# A minibinder for staphylococcal respiratory response protein A

A tryptophan in a loop marks one edge of this site on staphylococcal respiratory response protein A. From there, the surface runs across helices and loops that mix hydrophobic and charged side chains. The binder is a three-helix protein of 77 residues.

Target sequence: MEPPAAKHTLTIPGLELHLRKQTVKWQGQPLHLTHLEFFTLAYLARHPGWIFTQEQIYEAVWHEFPEDCGAAVVNIISQLRRKMGPGNPIRTVPHSGYKFELPSAD

Starting binder: MLSEREIKRRLYAPMREIYRLFDEDAENSPAGDRRFRELLREAYPYARQLARAQRAAGRDDPGAQVLAELIAMLAQQ

That tryptophan, the target's W50, meets helix 3 of the binder. Helix 1 lies along the target's F39, H63 and F65, and helix 2 reaches its R20. All structures and outcomes here are computed predictions, and none has been measured. Each mutant is compared with its parent, the best design up to that point, and every substitution is in the binder.

## Helix 3 and its neighbors

What happens with R37→K in helix 2 and L74→F in helix 3? The mutant is predicted to bind worse, so the parent stays. Neither residue at position 37 holds a steady contact. L74 rests against the target's L19, and the larger phenylalanine also reaches its R20 and F39. The added contacts do not explain the decline, but they show that touching more of the target is no guarantee of improvement.

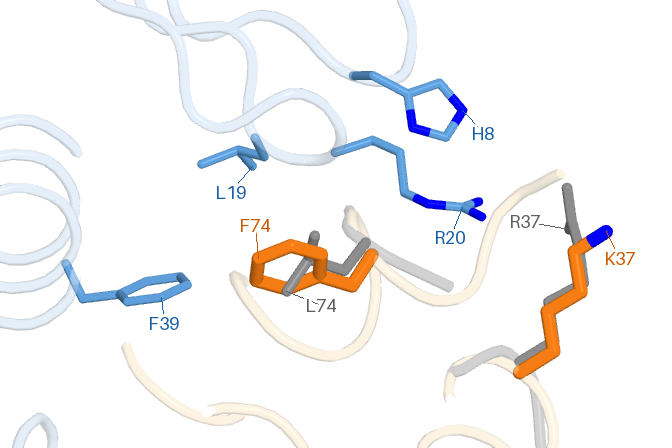
L74→F and R37→K, with old side chains gray, new ones orange, and the target's H8, L19, R20 and F39 blue. Only one of the repeated predictions is pictured each time, with dashes for its possible hydrogen bonds; the text goes by what most predictions agree on, which may be fewer bonds.

How does R37→D fare alongside G63→Y in helix 3? Predicted binding is about the same, and neither substitution is kept. The aspartate forms a salt bridge with the target's R20. The tyrosine leans on the target's E59 and A60, but the glycine's backbone hydrogen bond to target Y43 disappears, and binder L67 leaves A60. The gains and losses may cancel.

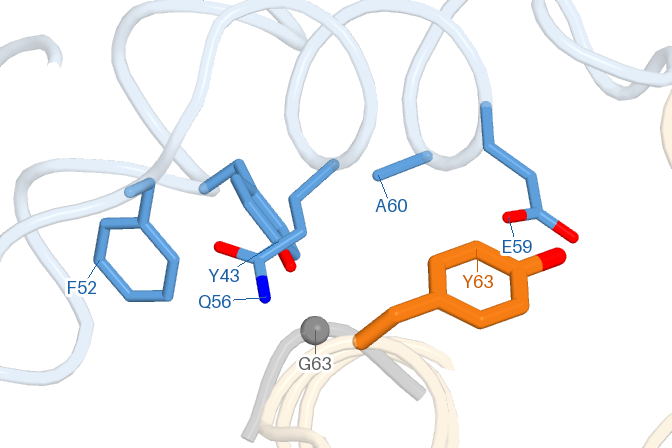
G63→Y beside the target's Y43, E59 and A60.

What if R37→Y comes with E69→I in helix 3? Predicted binding is far weaker. Y37 lies against the target's R20 and hydrogen-bonds to it. However, E69 has a salt bridge to the target's R46 and a hydrogen bond to its H47, and isoleucine can make neither. The binder shifts, and its P62 and Q65 come away from target W50. Losing a polar anchor plausibly outweighs the new contact.

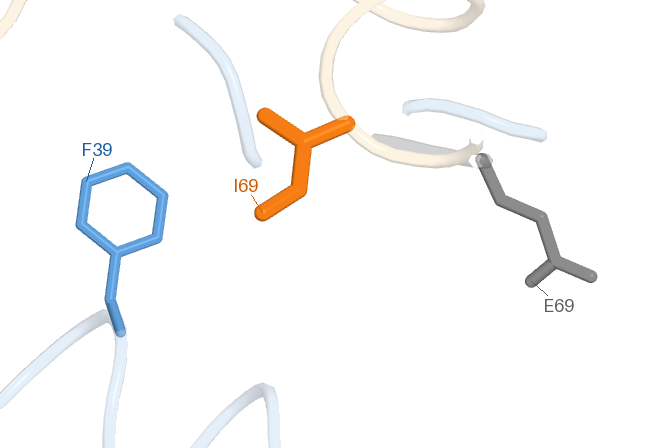
E69→I near the target's F39, with the old binder laid onto the new pose.

What follows from Y12→N in helix 1 with V66→I in helix 3? This pair is predicted to diminish binding greatly, and the mutant cannot be placed reliably on the target. In the parent, Y12 hydrogen-bonds to the target's E59 and covers its H63, E64 and F65, while V66 sits among the target's Y43, R46, W50 and F52. Asparagine may be too short for the first surface, or isoleucine too bulky for the second.

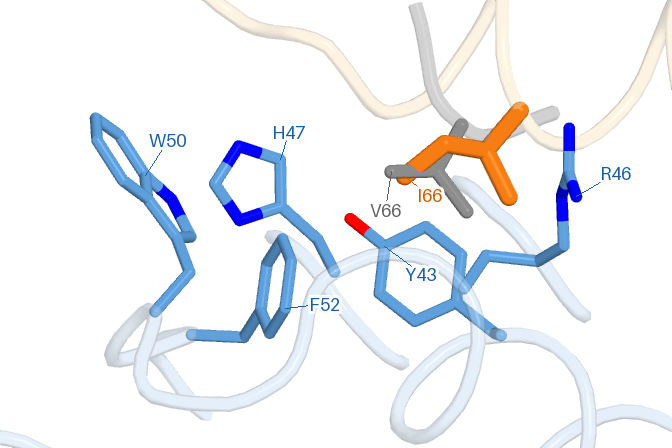
V66→I among the target's Y43, R46, H47, W50 and F52.

And what of Y19→F in helix 1 with V66→T? The mutant is predicted to bind better and becomes the parent. F19 keeps the target's L36, F39 and H63, though it gives up H35 and V61, including the tyrosine's hydrogen bond to the V61 backbone. T66 keeps the target's Y43, R46 and F52 and trades W50 for H47. The binder's E69 and L70 now also press against target R46, and its R16 against target H63. Threonine has valine's shape with a hydroxyl, which may suit this partly polar pocket, but either substitution could be responsible.

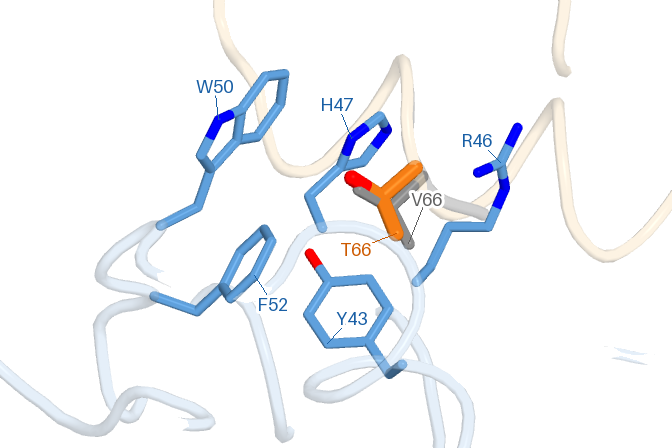
V66→T among the target's Y43, R46, H47, W50 and F52.

## Along the target helix from H35 to R46

How does the parent respond to F22→R in helix 1 and E69→S? Its predicted binding becomes much weaker. F22 contacts the target's Q22, H35 and F39, with a backbone hydrogen bond to H35, whereas arginine only rests on H35. Serine just grazes target R46, without the salt bridge or the bond to H47. Both an aromatic contact and a charge pair are lost, and either may matter.

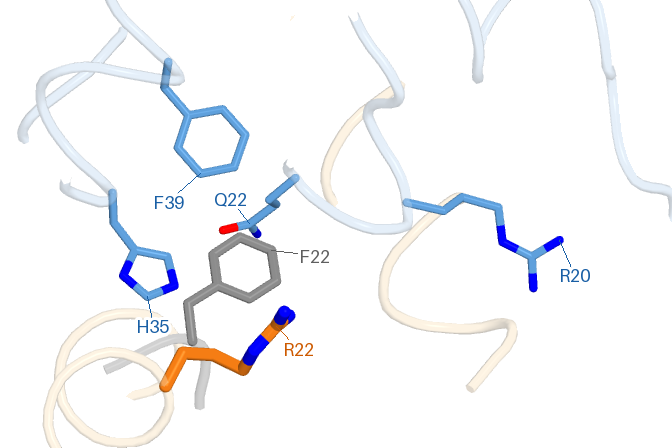
F22→R near the target's R20, Q22, H35 and F39.

What do R5→F in helix 1 and E69→L do together? They are predicted to diminish binding sharply, and no dependable arrangement of the complex emerges. The parent's R5 lies against the target's F65, and its E69 engages the target's R46 and H47. Leucine cannot replace a carboxylate's polar bonds, which is a likely cost, although F5 may contribute.

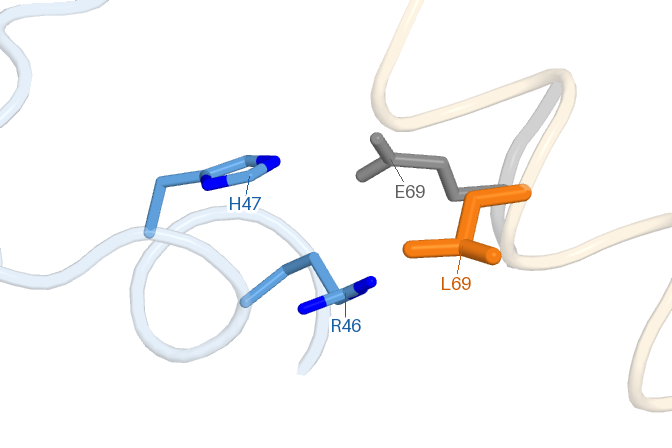
E69→L by the target's R46 and H47, with the mutant laid onto the parent's pose.

What if E69→L is paired with D25→S, in a binder loop? Predicted binding is again far weaker. Position 25 has no lasting target contact in either form, and L69 has none to replace those of glutamate. The binder's F22 and E27 also lose their backbone hydrogen bonds to the target's H35 and R20, respectively. The recurring decline points toward E69, though it is never changed alone.

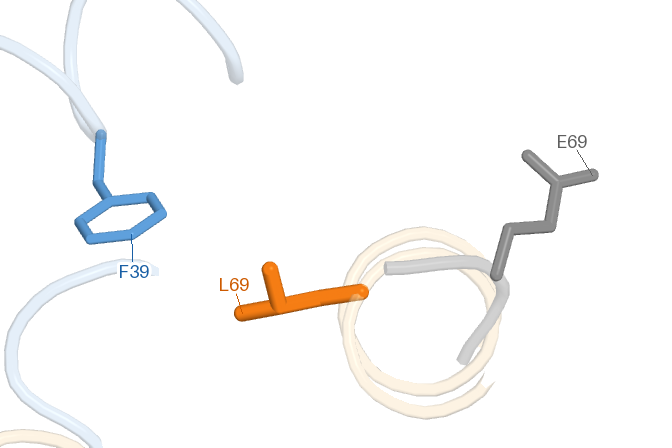
E69→L near the target's F39, with the old binder laid onto the new pose.

## The hydrophobic contacts of helices 1 and 3

What comes of restoring tyrosine with F19→Y while making M73→F in helix 3? The mutant is predicted to bind far worse. Y19 recovers its hydrogen bond to the backbone of target V61. M73 touches the target's L10 and L19, but F73 reaches only L19, and binder R37 now sits near the like charge of target R20. A flexible methionine may fit these leucines better than a rigid ring does.

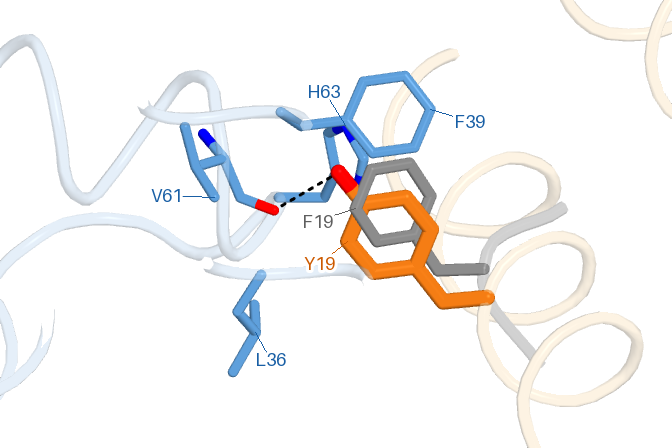
F19→Y beside the target's L36, F39, V61 and H63.

How do P62→L and L67→A, both in helix 3, affect the complex? Predicted binding is weaker. Position 62 leaves the target's W50 for its A60, the residue that L67 touches in the parent and that the short alanine no longer reaches. Binder M73 also loses target L10, so the helix may be seated less well along its length.

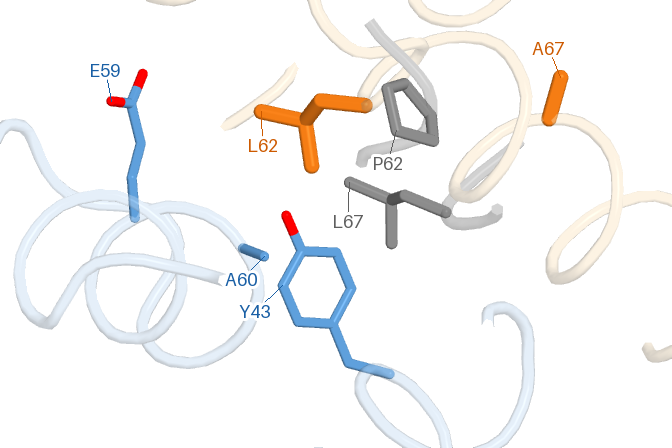
P62→L and L67→A near the target's Y43, E59 and A60, with the old binder laid onto the new pose.

What is the effect of F19→A with L74→R? The mutant is predicted to bind much worse, and its position on the target is uncertain. Alanine removes the ring that covers the target's L36, F39 and H63, while arginine brings a charge to where leucine meets target L19. Either could undermine the hydrophobic packing.

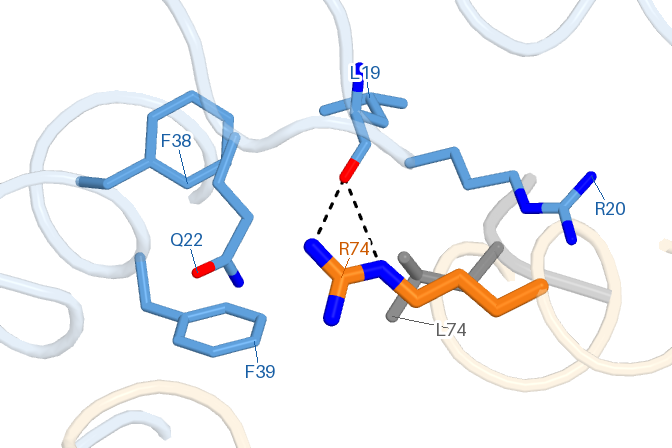
L74→R near the target's L19, R20, Q22, F38 and F39.

Where do F22→L and Q65→T, the latter in helix 3, lead? They are predicted to diminish binding. L22 holds on to the target's H35, backbone hydrogen bond included, but misses its Q22 and F39. T65 lacks the glutamine's contact with target W50. Binder D23 gains a hydrogen bond to H35, while binder E27 lets go of target R20. The smaller side chains may simply have too little reach.

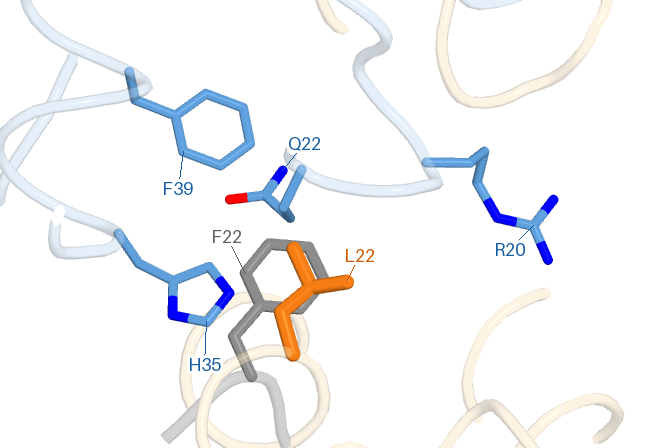
F22→L near the target's R20, Q22, H35 and F39.

## The target's H47 and W50 loop

What happens when F19→Y and E69→L are combined? Predicted binding is far weaker. The binder shifts, and L69 lies against the target's L19 and F39 instead of its R46 and H47. Y19 retains the target's F39 and H63 but not L36, and binder P62 leaves target W50. Leucine finds hydrophobic partners, apparently at the expense of the original alignment.

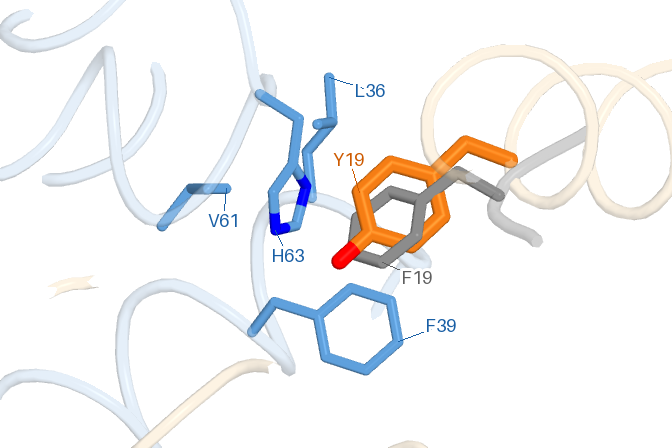
F19→Y with the target's L36, F39, V61 and H63.

What about Q49→A in helix 2 with P62→R? The pair is predicted to boost binding greatly, and this mutant becomes the parent. Position 49 has no steady target contact before or after, and R62 rests on the target's W50 as proline does. The hydrogen bond to target Q56 passes from binder D61 to D60, and binder L67 loses target A60. Arginine beside tryptophan could form a cation–π interaction, and alanine could stabilize its helix. The contacts alone do not explain so large a gain or assign it to one substitution.

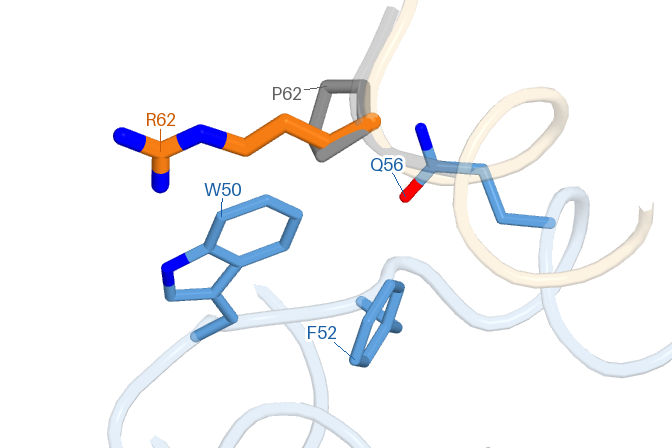
P62→R beside the target's W50, F52 and Q56.

## Around the target's L19, F39 and H63

How does this parent take E27→V in a loop and L70→K in helix 3? The mutant is predicted to bind far worse, with no trustworthy placement on the target. The parent's E27 bonds to target R20 through the backbone, and its L70 nestles among the target's L19, A42, Y43 and R46. Lysine would put a positive charge in a largely hydrophobic pocket beside an arginine, a plausible penalty, though V27 may share in it.

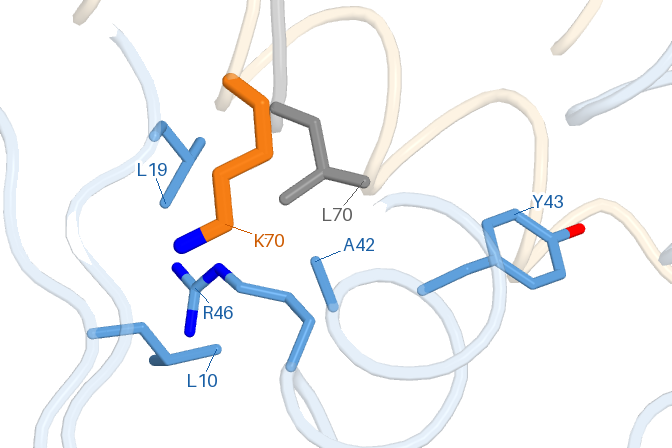
L70→K among the target's L10, L19, A42, Y43 and R46, with the mutant laid onto the parent's pose.

What does F19→Y do alongside Q77→A at the binder's C-terminus? Predicted binding is essentially unchanged, and the parent stays. Y19 again bonds to the backbone of target V61, while binder F22 loses its backbone bond to target H35. A77 settles against the target's R20, which glutamine only brushes. Tyrosine thus seems tolerable at position 19, suggesting that its partner substitutions matter more in the earlier declines.

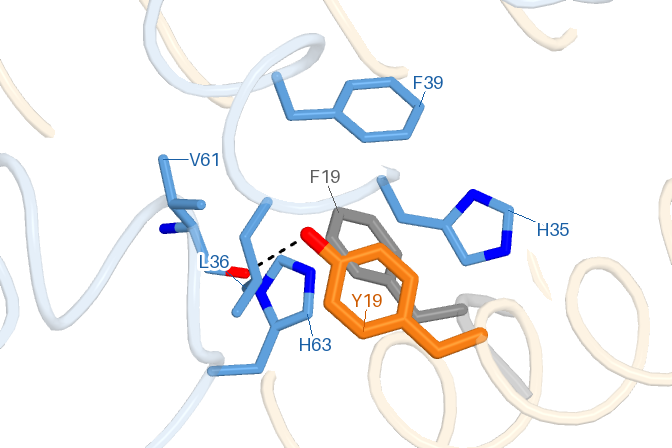
F19→Y among the target's H35, L36, F39, V61 and H63.

What results from two methionines, Y12→M and Q77→M? The mutant is predicted to bind about as well as the parent and is not carried forward. M12 loses the hydrogen bond to the target's E59, but still covers its E59, H63 and E64 and adds F65. M77 makes no steady contact. A long side chain at position 12 may count for more than the hydroxyl does.

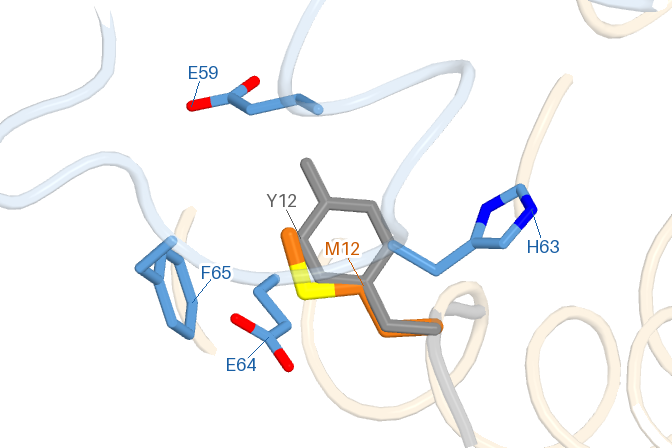
Y12→M along the target's E59, H63, E64 and F65.

How do the larger aromatics of F19→W and L70→Y fare? Predicted binding is weaker. W19 keeps the phenylalanine's partners, adds the target's V61 and hydrogen-bonds to its H35, although binder F22 loses its own bond there. Y70 keeps the target's L19 and A42 but exchanges Y43 and R46 for F39. One or both rings may be too large for the parent's close fit.

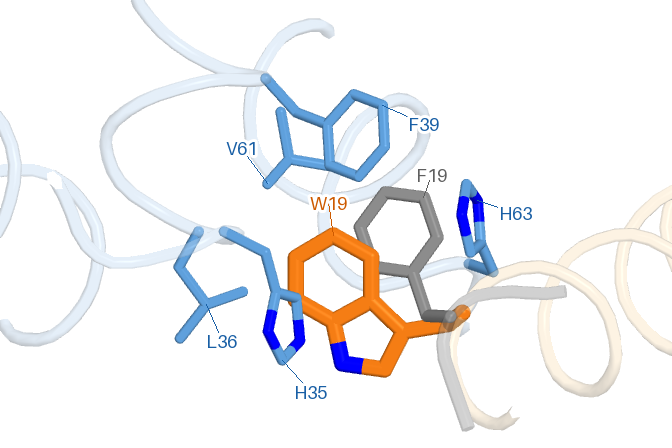
F19→W among the target's H35, L36, F39, V61 and H63.

## The whole interface

The best design carries Y19→F, Q49→A, P62→R and V66→T, and it is predicted to bind far better than the starting binder.

Final binder: MLSEREIKRRLYAPMREIFRLFDEDAENSPAGDRRFRELLREAYPYARALARAQRAAGRDDRGAQTLAELIAMLAQQ

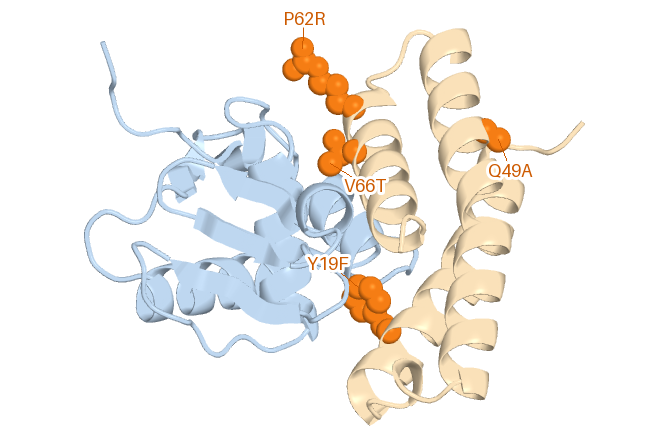
The final complex, with the target pale blue, the binder pale orange and the side chains that differ from the start as orange spheres.

Because the substitutions come in pairs, preferences at single positions are inferences. On binder helix 3, the predictions most consistently favor glutamate at 69, facing the target's R46 and H47: every mutant without it is predicted to bind far worse. They also favor leucines at 70 and 74 and methionine at 73 around target L19, a compact threonine at 66 beside target Y43 and H47, and arginine at 62 against target W50, together with alanine at 49 in helix 2.

On helix 1, the predictions favor phenylalanine or tyrosine at 19 over the target's L36, F39 and H63, and phenylalanine at 22 against its H35 and F39. Position 12 suits a long side chain, tyrosine or methionine, along the target's E59 and H63. The changes they disfavor are removing the carboxylate at binder position 69, placing positive charges or bulky rings at 70 and 74, putting a ring at 73, and trading the aromatics at 12, 19 and 22 for small side chains.